# Side-chain changes in a minibinder against a streptococcal glutamine amidotransferase

The target is a class I glutamine amidotransferase from Streptococcus.

Target sequence: MERKKTIESDDYNLVRDEFELALLKEALRQNKPIMAICRGVQLVNVAFGGTLNQEIDGHWQGLPFGTSHSIETVEGSVVAKLFGKESQVNSVHRQSIKDLAPNFRVTAIDPRDQTIEAIESIDEHRIIGLQWHPEFLVNEEDGNLELFEYLLNEL

Starting binder sequence: MKRKVKFEVPIIKGNKLIIVRFDDDEEIEVEEREVDIKEMFKIMKENKGPFVFESPKGVILISFEEEEQ

This is the structural model for those sequences.
């Protein structure tokens, strides 16, 4: 795995990353849709040849309750369909996507610093990645619950 | 010196919750029980490490960054 030395700074990270990578590879082998969340989207990016920023500011609100910043979505993306042009999200991460792997496109950014907040595959894979934690925001009348419904019904 | 690595991965497969546990000896413990969608979201929110939802229709992988630094 690319970035293996940075993500894998101790034995815990090595075991966790190897498990998550093995799961990803098996889901791809079975041709399953994949939704990857927070560190999951970072792992997916690296697994396909991308890189990470190691330390960013402004994306650690502590507990993922409530929102801390906006995102701007890319027209025509799944995220734009579910969230509209702009939405508010939470943030609990210190790393982020730097070089995006070539089989993905950016589908949402934080306009404050251009941090990549969502991606989707542009090849035969069916992969959506989100940098925030939608599972903490599954309130009525936003797109977070619809993300989970989308995976189960449409991806 | 022995480094003990312990983490759990809750895996939801169909209507079953499976807890897979790892340690330094790479032992795997499996705990299994039934769950519904409300409990699935509760587990997602309470989990501080990798979380997996697996079904014939797709896979959700949730992972967290470590709190230290």
């Amino acid at each position: 795995m690319e970035r293996k030395k940075t993500i894998e700074s101790d034995d815990y990270n090595l075991v966790r990353d190897e498990f998550e990578l093995a799961l990803l590879k098996e889901a791809l082998r079975q041709n399953k849709p994949i939704m990857a969340i927070c560190r999951g989207v970072q792992l997916v990016n690296v697994a396909f040849g991308g890189t990470l920023n190691q330390e960013i500011d402004g994306h650690w609100q502590g507990l993922p309750f409530g929102t801390s910043h906006s995102i701007e979505t890319v027209e025509g993306s799944v995220v734009a369909k579910l969230f509209g042009k702009e939405s508010q999200v939470n943030s609990v991460h210190r790393q982020s996507i730097k070089d995006l792997a070539p089989n993905f496109r950016v589908t949402a950014i934080d306009p404050r610093d251009q941090t990549i907040e969502a991606i989707e595959s542009i090849d035969e894979h069916r992969i959506i990645g989100l940098q925030w934690h939608p599972e903490f925001l599954v309130n009525e009348e936003d797109g977070n619950l619809e993300l989970f419904e989308y995976l189960l019904n449409e991806l | 010196m022995k480094r003990k690595v312990k983490f759990e991965v809750p895996i939801i497969k169909g209507n079953k919750l499976i807890i897979v546990r790892f340690d330094d000896d790479e032992e795997i413990e499996v705990e299994e029980r039934e769950v519904d969608i409300k409990e699935m979201f509760k587990i997602m929110k309470e989990n501080k490490g990798p979380f997996v939802f697996e079904s014939p229709k797709g896979v959700i992988l949730i992972s967290f960054e470590e709190e230290e630094q």

All structures and binding effects described here are predicted by computation, not measured in the laboratory.

## 1. Arg3Phe and Phe53Arg

In the Arg3Phe/Phe53Arg variant, the binder's predicted hold on the target is far weaker. Binder Arg3 originally lies against target Asp11, and binder Phe53 against target Leu152. The changes put a nonpolar ring by the acid and a charge by the leucine. Either mismatch could be responsible, but the variant cannot be placed reliably. The starting design remains the parent sequence, on which further changes are made.

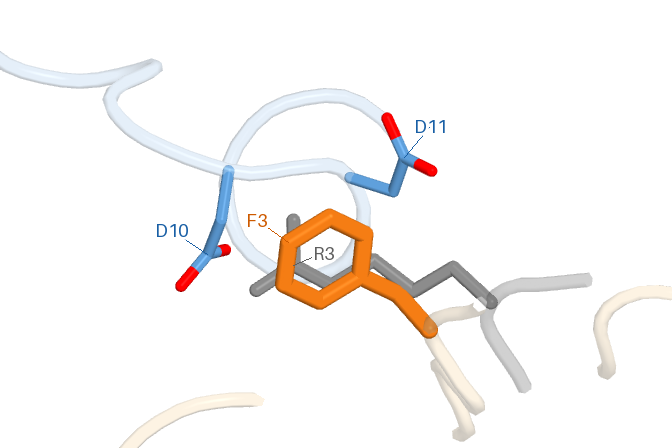
Arg3Phe overlaid on the parent pose near target Asp10 and Asp11, with the old side chain gray, the new one orange and target residues blue. Only one of the repeated predictions is pictured each time, with dashes for its possible hydrogen bonds; the description keeps to bonds found in a majority of the models.

## 2. Lys45Asn

The binder is modified through Lys45Asn, and its predicted affinity falls. From the binder's helix, Lys45 reaches target Glu135 and Phe136, whereas asparagine meets only Phe136. The shorter, neutral side chain probably complements the glutamate less well, and the change is dropped.

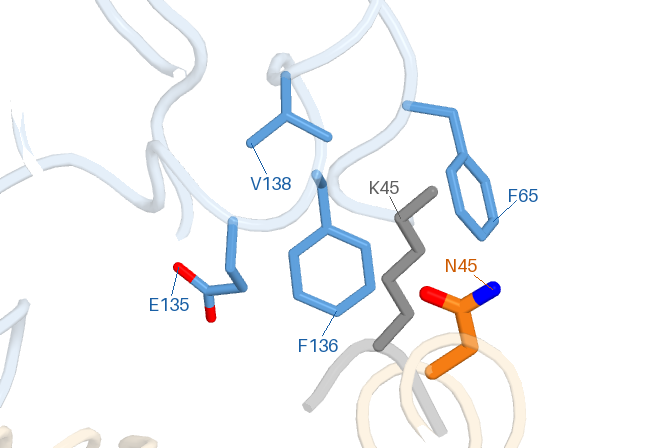
Lys45Asn with target Phe65, Glu135, Phe136 and Val138.

## 3. Val9Leu and Leu61Val

Variant Val9Leu/Leu61Val is predicted to be strongly affinity-lowering. Binder Val9 rests on target Phe19, while Leu61, in the binder's fifth strand, touches target Glu20 and forms backbone hydrogen bonds with Met35 and Ile37. No dependable pose emerges to explain the loss, although with both positions still nonpolar, shape is a likely factor. Neither change is kept.

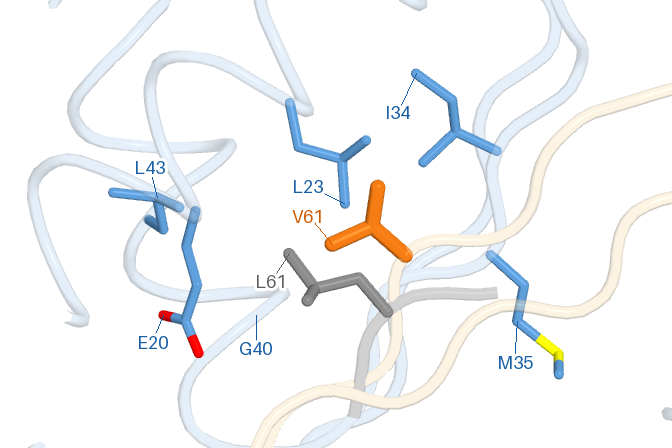
Leu61Val among target Glu20, Leu23, Met35 and Gly40.

## 4. Glu54Ala and Glu65Trp

Owing to Glu54Ala and Glu65Trp, the modelled complex weakens. Binder Glu54 forms a salt bridge with target Lys32, and binder Glu65 hydrogen-bonds to target Gln42 and the backbone of Arg94 and Gln95. The new arrangement is uncertain, but removing the carboxylates presumably sacrifices these interactions. The parent sequence stands.

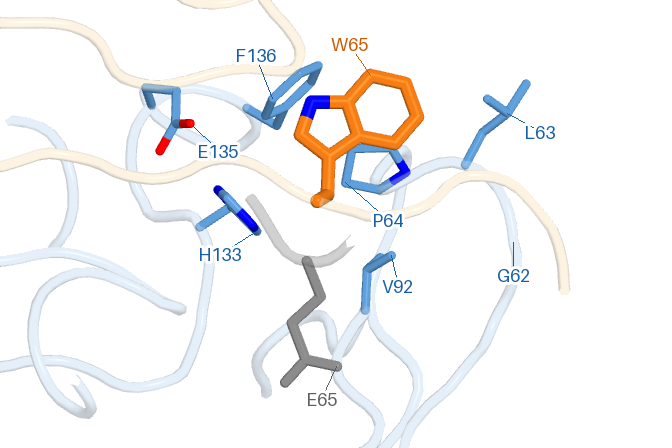
Glu65Trp overlaid on the parent pose near target Leu63, Val92, His133 and Phe136.

## 5. Val20Leu and Ser63Asp

In the Val20Leu/Ser63Asp variant, the binder's computed hold is far stronger. Binder Ser63, in the fifth strand, hydrogen-bonds to target Glu20. Aspartate preserves the backbone pairing with target Ile37 and Arg39 and adds salt bridges to Arg16 and Arg39, which plausibly outweigh repulsion from Glu20. In the binder's second strand, Leu20 just reaches target Phe19, where valine makes no lasting contact. Both changes enter the parent sequence.

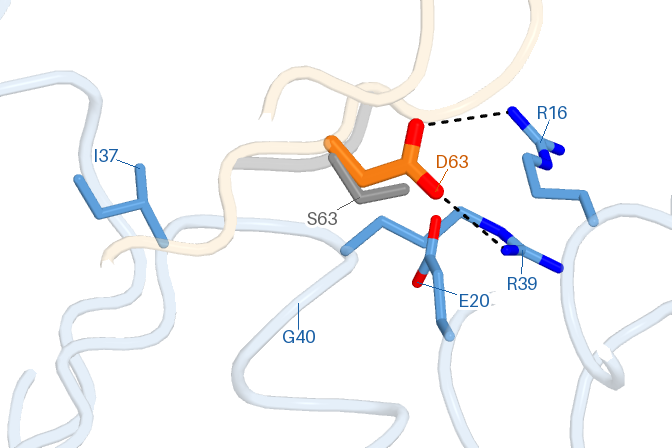
Ser63Asp with target Arg16, Glu20, Ile37 and Arg39.

## 6. Glu39Asp and Lys45Arg

It is through Glu39Asp and Lys45Arg that the binder is modified, and its predicted affinity rises. Binder position 39 has no persistent target contact in either form. Arg45 keeps the lysine's contacts with target Glu135 and Phe136 and adds a hydrogen bond to the Glu135 backbone. The longer, donor-rich side chain is the likelier contributor, although it is not tested alone. Both changes are carried forward.

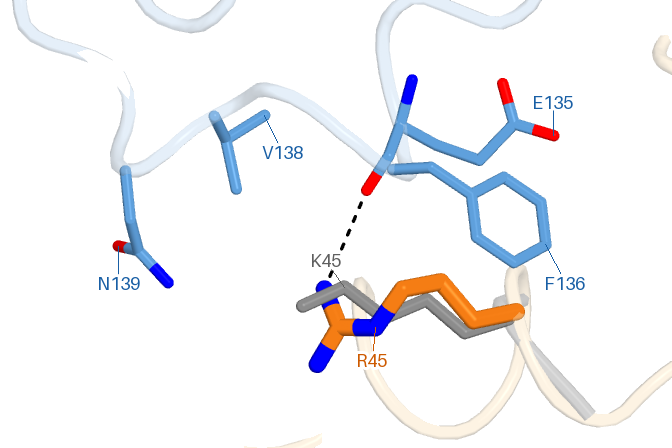
Lys45Arg beside target Glu135, Phe136, Val138 and Asn139.

## 7. Phe41Lys and Ile62Glu

Variant Phe41Lys/Ile62Glu is computed to be strongly affinity-lowering. Binder Phe41 covers target Glu135, Val138, Leu145 and Phe148, and binder Ile62 lies against target Ile37 and Glu135. Charging both positions probably disrupts this largely nonpolar packing, though no reliable pose shows how. Both changes are discarded.

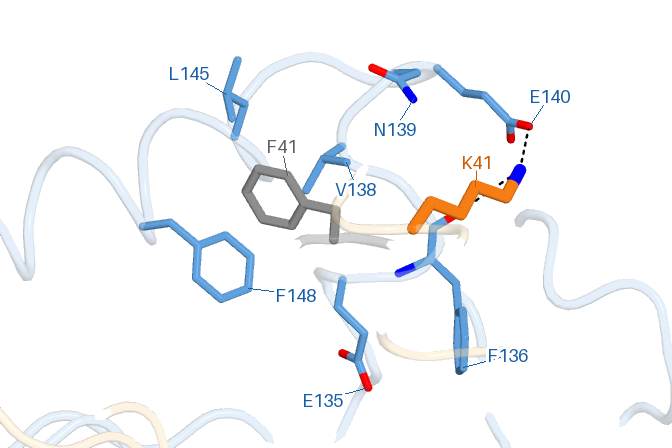
Phe41Lys with target Glu135, Val138, Leu145 and Phe148.

## 8. Phe22Leu and Asp63Ala

Owing to Phe22Leu and Asp63Ala, the predicted complex weakens greatly. In the binder's second strand, Leu22 loses the contact that phenylalanine makes with target Phe19. Binder Ala63 touches only target Ile37, without the salt bridges or backbone pairing, and the binder shifts. Either loss may matter, and the parent sequence is retained.

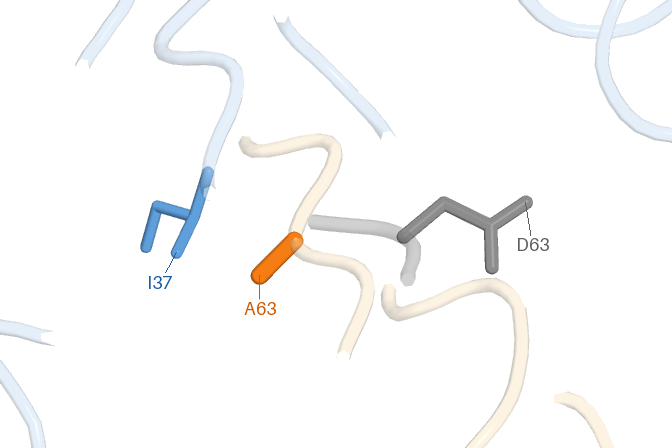
Asp63Ala beside target Ile37, with the parent binder overlaid on the new pose.

## 9. Gly58Val and Glu65Ala

In the Gly58Val/Glu65Ala variant, the binder's expected hold is weaker. Binder Val58 settles against target Pro33, which glycine only grazes. Binder Ala65, however, gives up the hydrogen bonds to target Gln42, Arg94 and Gln95. As in variant 4, loss of this polar network is a plausible cause, though it is not isolated. Neither change is adopted.

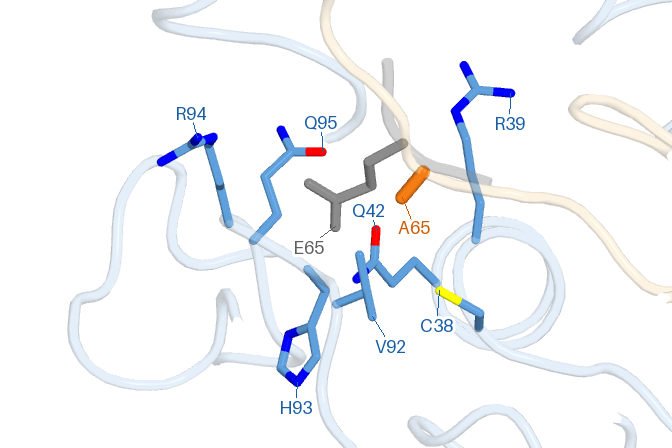
Glu65Ala with target Arg39, Gln42, His93, Arg94 and Gln95.

## 10. Ser55Trp and Glu68Gln

The binder is altered through Ser55Trp and Glu68Gln, and its computed affinity falls sharply. Binder Ser55 makes a backbone hydrogen bond to target Lys32, whereas tryptophan loses it and merely brushes target Leu152. In the binder's tail, Gln68 removes a like-charge approach to target Glu55 and contacts Arg94. Since that looks benign, the bulky tryptophan in the fourth strand is the likelier cause. Both changes are dropped.

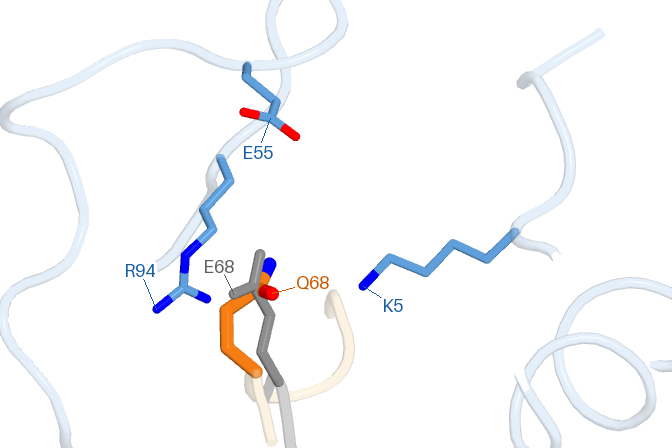
Glu68Gln near target Lys5, Glu55 and Arg94.

## 11. Asp63Gly

Variant Asp63Gly is modelled as strongly affinity-lowering. The salt bridges to target Arg16 and Arg39 disappear along with this residue's backbone pairing, leaving only glancing contacts, and the binder moves. This single change isolates the importance of binder Asp63, although glycine's flexibility may add to the cost of losing the charge. The aspartate stays.

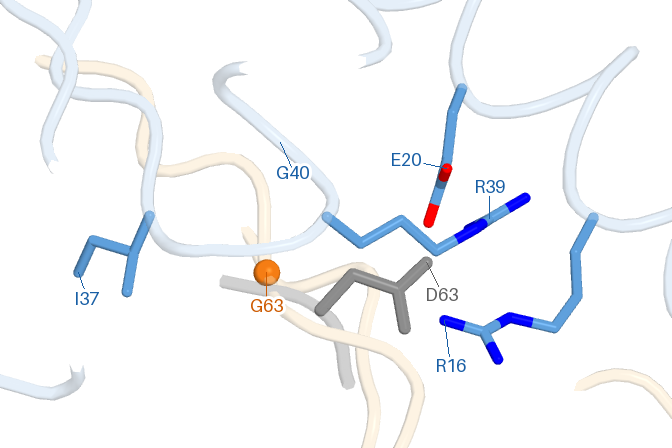
Asp63Gly with target Arg16, Glu20, Ile37, Arg39 and Gly40.

## 12. Pro50Asp and Lys57Ile

Owing to Pro50Asp and Lys57Ile, the computed complex weakens greatly. Both sit in binder loops, Pro50 against target Arg16 and Glu20, and Lys57 against target Leu152. Aspartate might loosen its loop or repel Glu20, but the variant has no trustworthy pose, so the contacts cannot settle the cause. The parent sequence is unchanged.

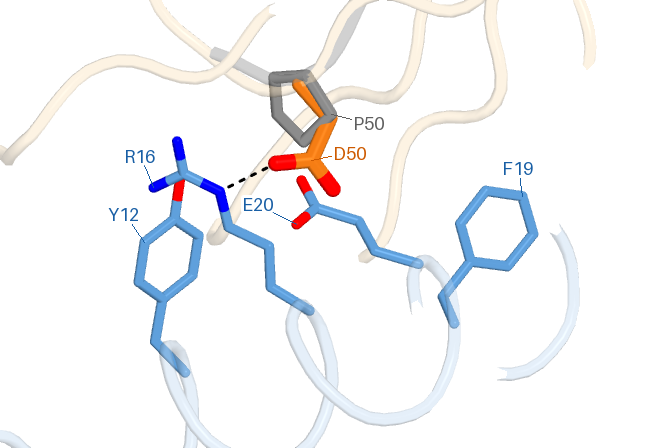
Pro50Asp near target Tyr12, Arg16, Phe19 and Glu20.

## 13. Arg45Tyr and Leu61Thr

In the Arg45Tyr/Leu61Thr variant, the binder's modelled hold is weaker. Binder Tyr45 meets target Phe65 and Phe136 but loses both the packing and the hydrogen bond at Glu135. Binder Thr61 retains its backbone pairing and its contact with target Leu23, yet no longer reaches Glu20 or Gly40. The lost Glu135 contact recalls Lys45Asn, although either change could contribute. Neither is kept.

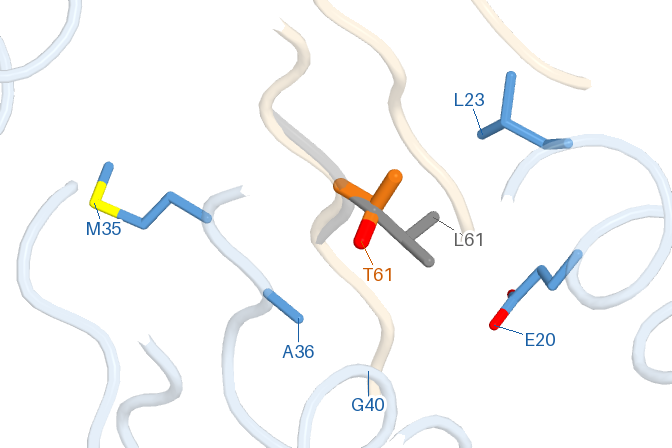
Leu61Thr among target Glu20, Leu23, Met35 and Gly40.

## 14. Met44Glu and Glu66Asp

It is through Met44Glu and Glu66Asp that the binder is changed, and its predicted affinity falls steeply. Binder Met44 lies against target Glu135 and Phe148. Glutamate holds neither contact, and neighbouring Arg45 also lets go of Glu135. Binder Asp66 loses target Tyr12 but keeps the salt bridge to Arg16 and gains a backbone hydrogen bond to Arg94. The acid at position 44, facing an acidic and aromatic surface, seems the greater liability. Both changes are discarded.

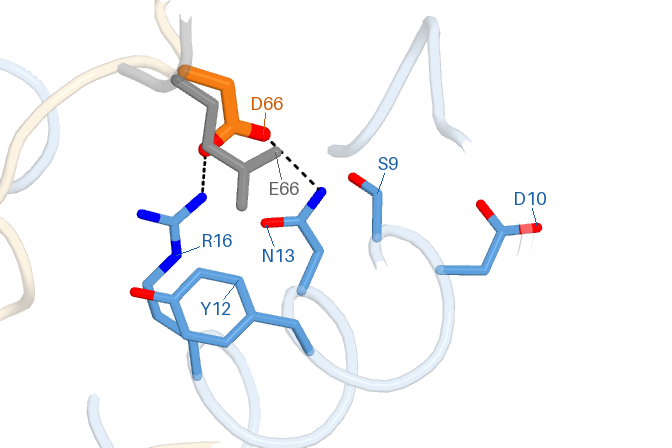
Glu66Asp with target Ser9, Tyr12, Asn13 and Arg16.

## 15. Phe41Lys

Variant Phe41Lys is predicted to be affinity-lowering. Lysine keeps none of the ring's contacts with target Glu135, Val138, Leu145 and Phe148, consistent with a patch that prefers a hydrophobic partner. The penalty is smaller than in variant 7, suggesting that Ile62Glu adds to the loss there. Phe41 remains in the parent sequence.

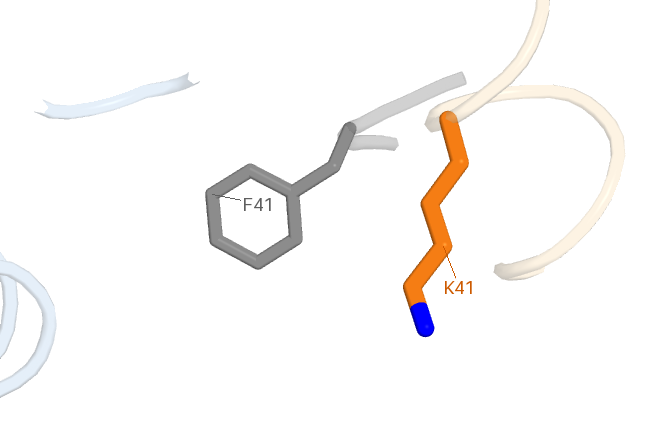
Phe41Lys with the parent binder overlaid on the new pose and no target residue near enough to be drawn.

## 16. Ile62Asp

Owing to Ile62Asp, the modelled complex strengthens. Binder Ile62 touches target Ile37 and Glu135. Aspartate keeps the Ile37 contact and adds a hydrogen bond to target His133, which apparently compensates for the nearby charge of Glu135. Farther away, binder Arg3 gains a salt bridge to target Glu18. Given variant 7, the position may suit a short acid better than a long one, although glutamate is never tested alone. Asp62 joins the parent sequence.

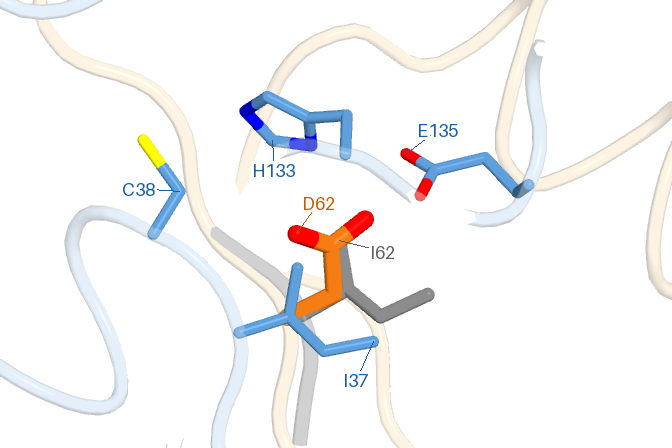
Ile62Asp with target Ile37, Cys38, His133 and Glu135.

## 17. Met44Phe

In the Met44Phe variant, the binder's predicted hold is far weaker. The ring preserves methionine's contacts with target Glu135 and Phe148 and adds Ile37, so the local contacts do not explain the result. At the binder's amino terminus, Arg3 loses its salt bridge to target Glu18 and Lys4 its backbone hydrogen bond to target Asp11, perhaps because the rigid ring alters how the binder sits. Met44 is retained.

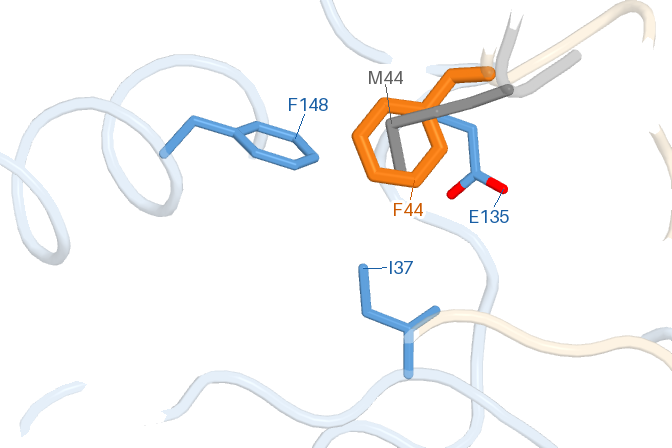
Met44Phe beside target Ile37, Glu135 and Phe148.

## The resulting design and the target's preferences

The best design is variant 16, which carries Val20Leu, Glu39Asp, Lys45Arg, Ile62Asp and Ser63Asp. It is predicted to bind far better than the starting design, and its interface is modelled with confidence.

Final binder sequence: MKRKVKFEVPIIKGNKLIILRFDDDEEIEVEEREVDIKDMFKIMRENKGPFVFESPKGVILDDFEEEEQ

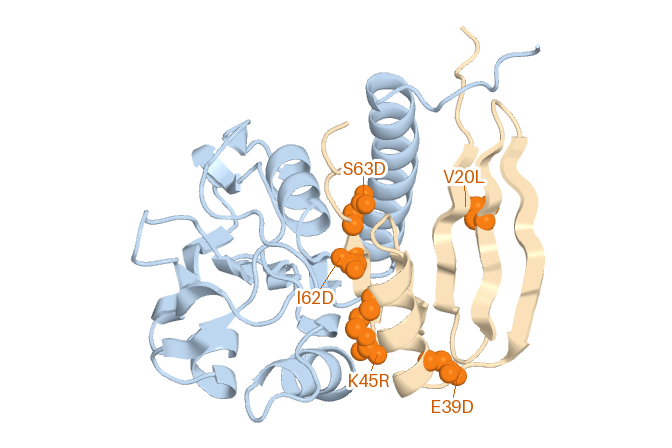
The final complex, with the target pale blue, the binder pale orange and side chains that differ from the start shown as orange spheres.

The predictions favor a binder whose strand at positions 59 to 63 pairs with the target backbone from Pro33 to Arg39. On that strand they favor leucine at 61, aspartate at 62 to bond with target His133, and aspartate at 63 to bridge target Arg16 and Arg39. Glutamate at binder position 65 appears to extend this polar anchor to target Gln42, Arg94 and Gln95, while binder Glu54 and Ser55 engage target Lys32.

On the binder's helix, the preferred residues are phenylalanine at 41 for the hydrophobic patch around target Phe148, flexible methionine at 44, and a long, basic side chain at 45 that reaches target Glu135. Nonpolar side chains at binder positions 9, 20 and 22 cover target Phe19.

Single changes argue against lysine at binder position 41, phenylalanine at 44, asparagine at 45 and glycine at 63. Paired changes caution, less conclusively, against an acid at 44 or 50, bulk at 55, smaller branched residues at 61, glutamate at 62 and removal of the carboxylate at 65. Overall, the predictions favor new charge where it finds a specific partner, with the surrounding hydrophobic packing left intact.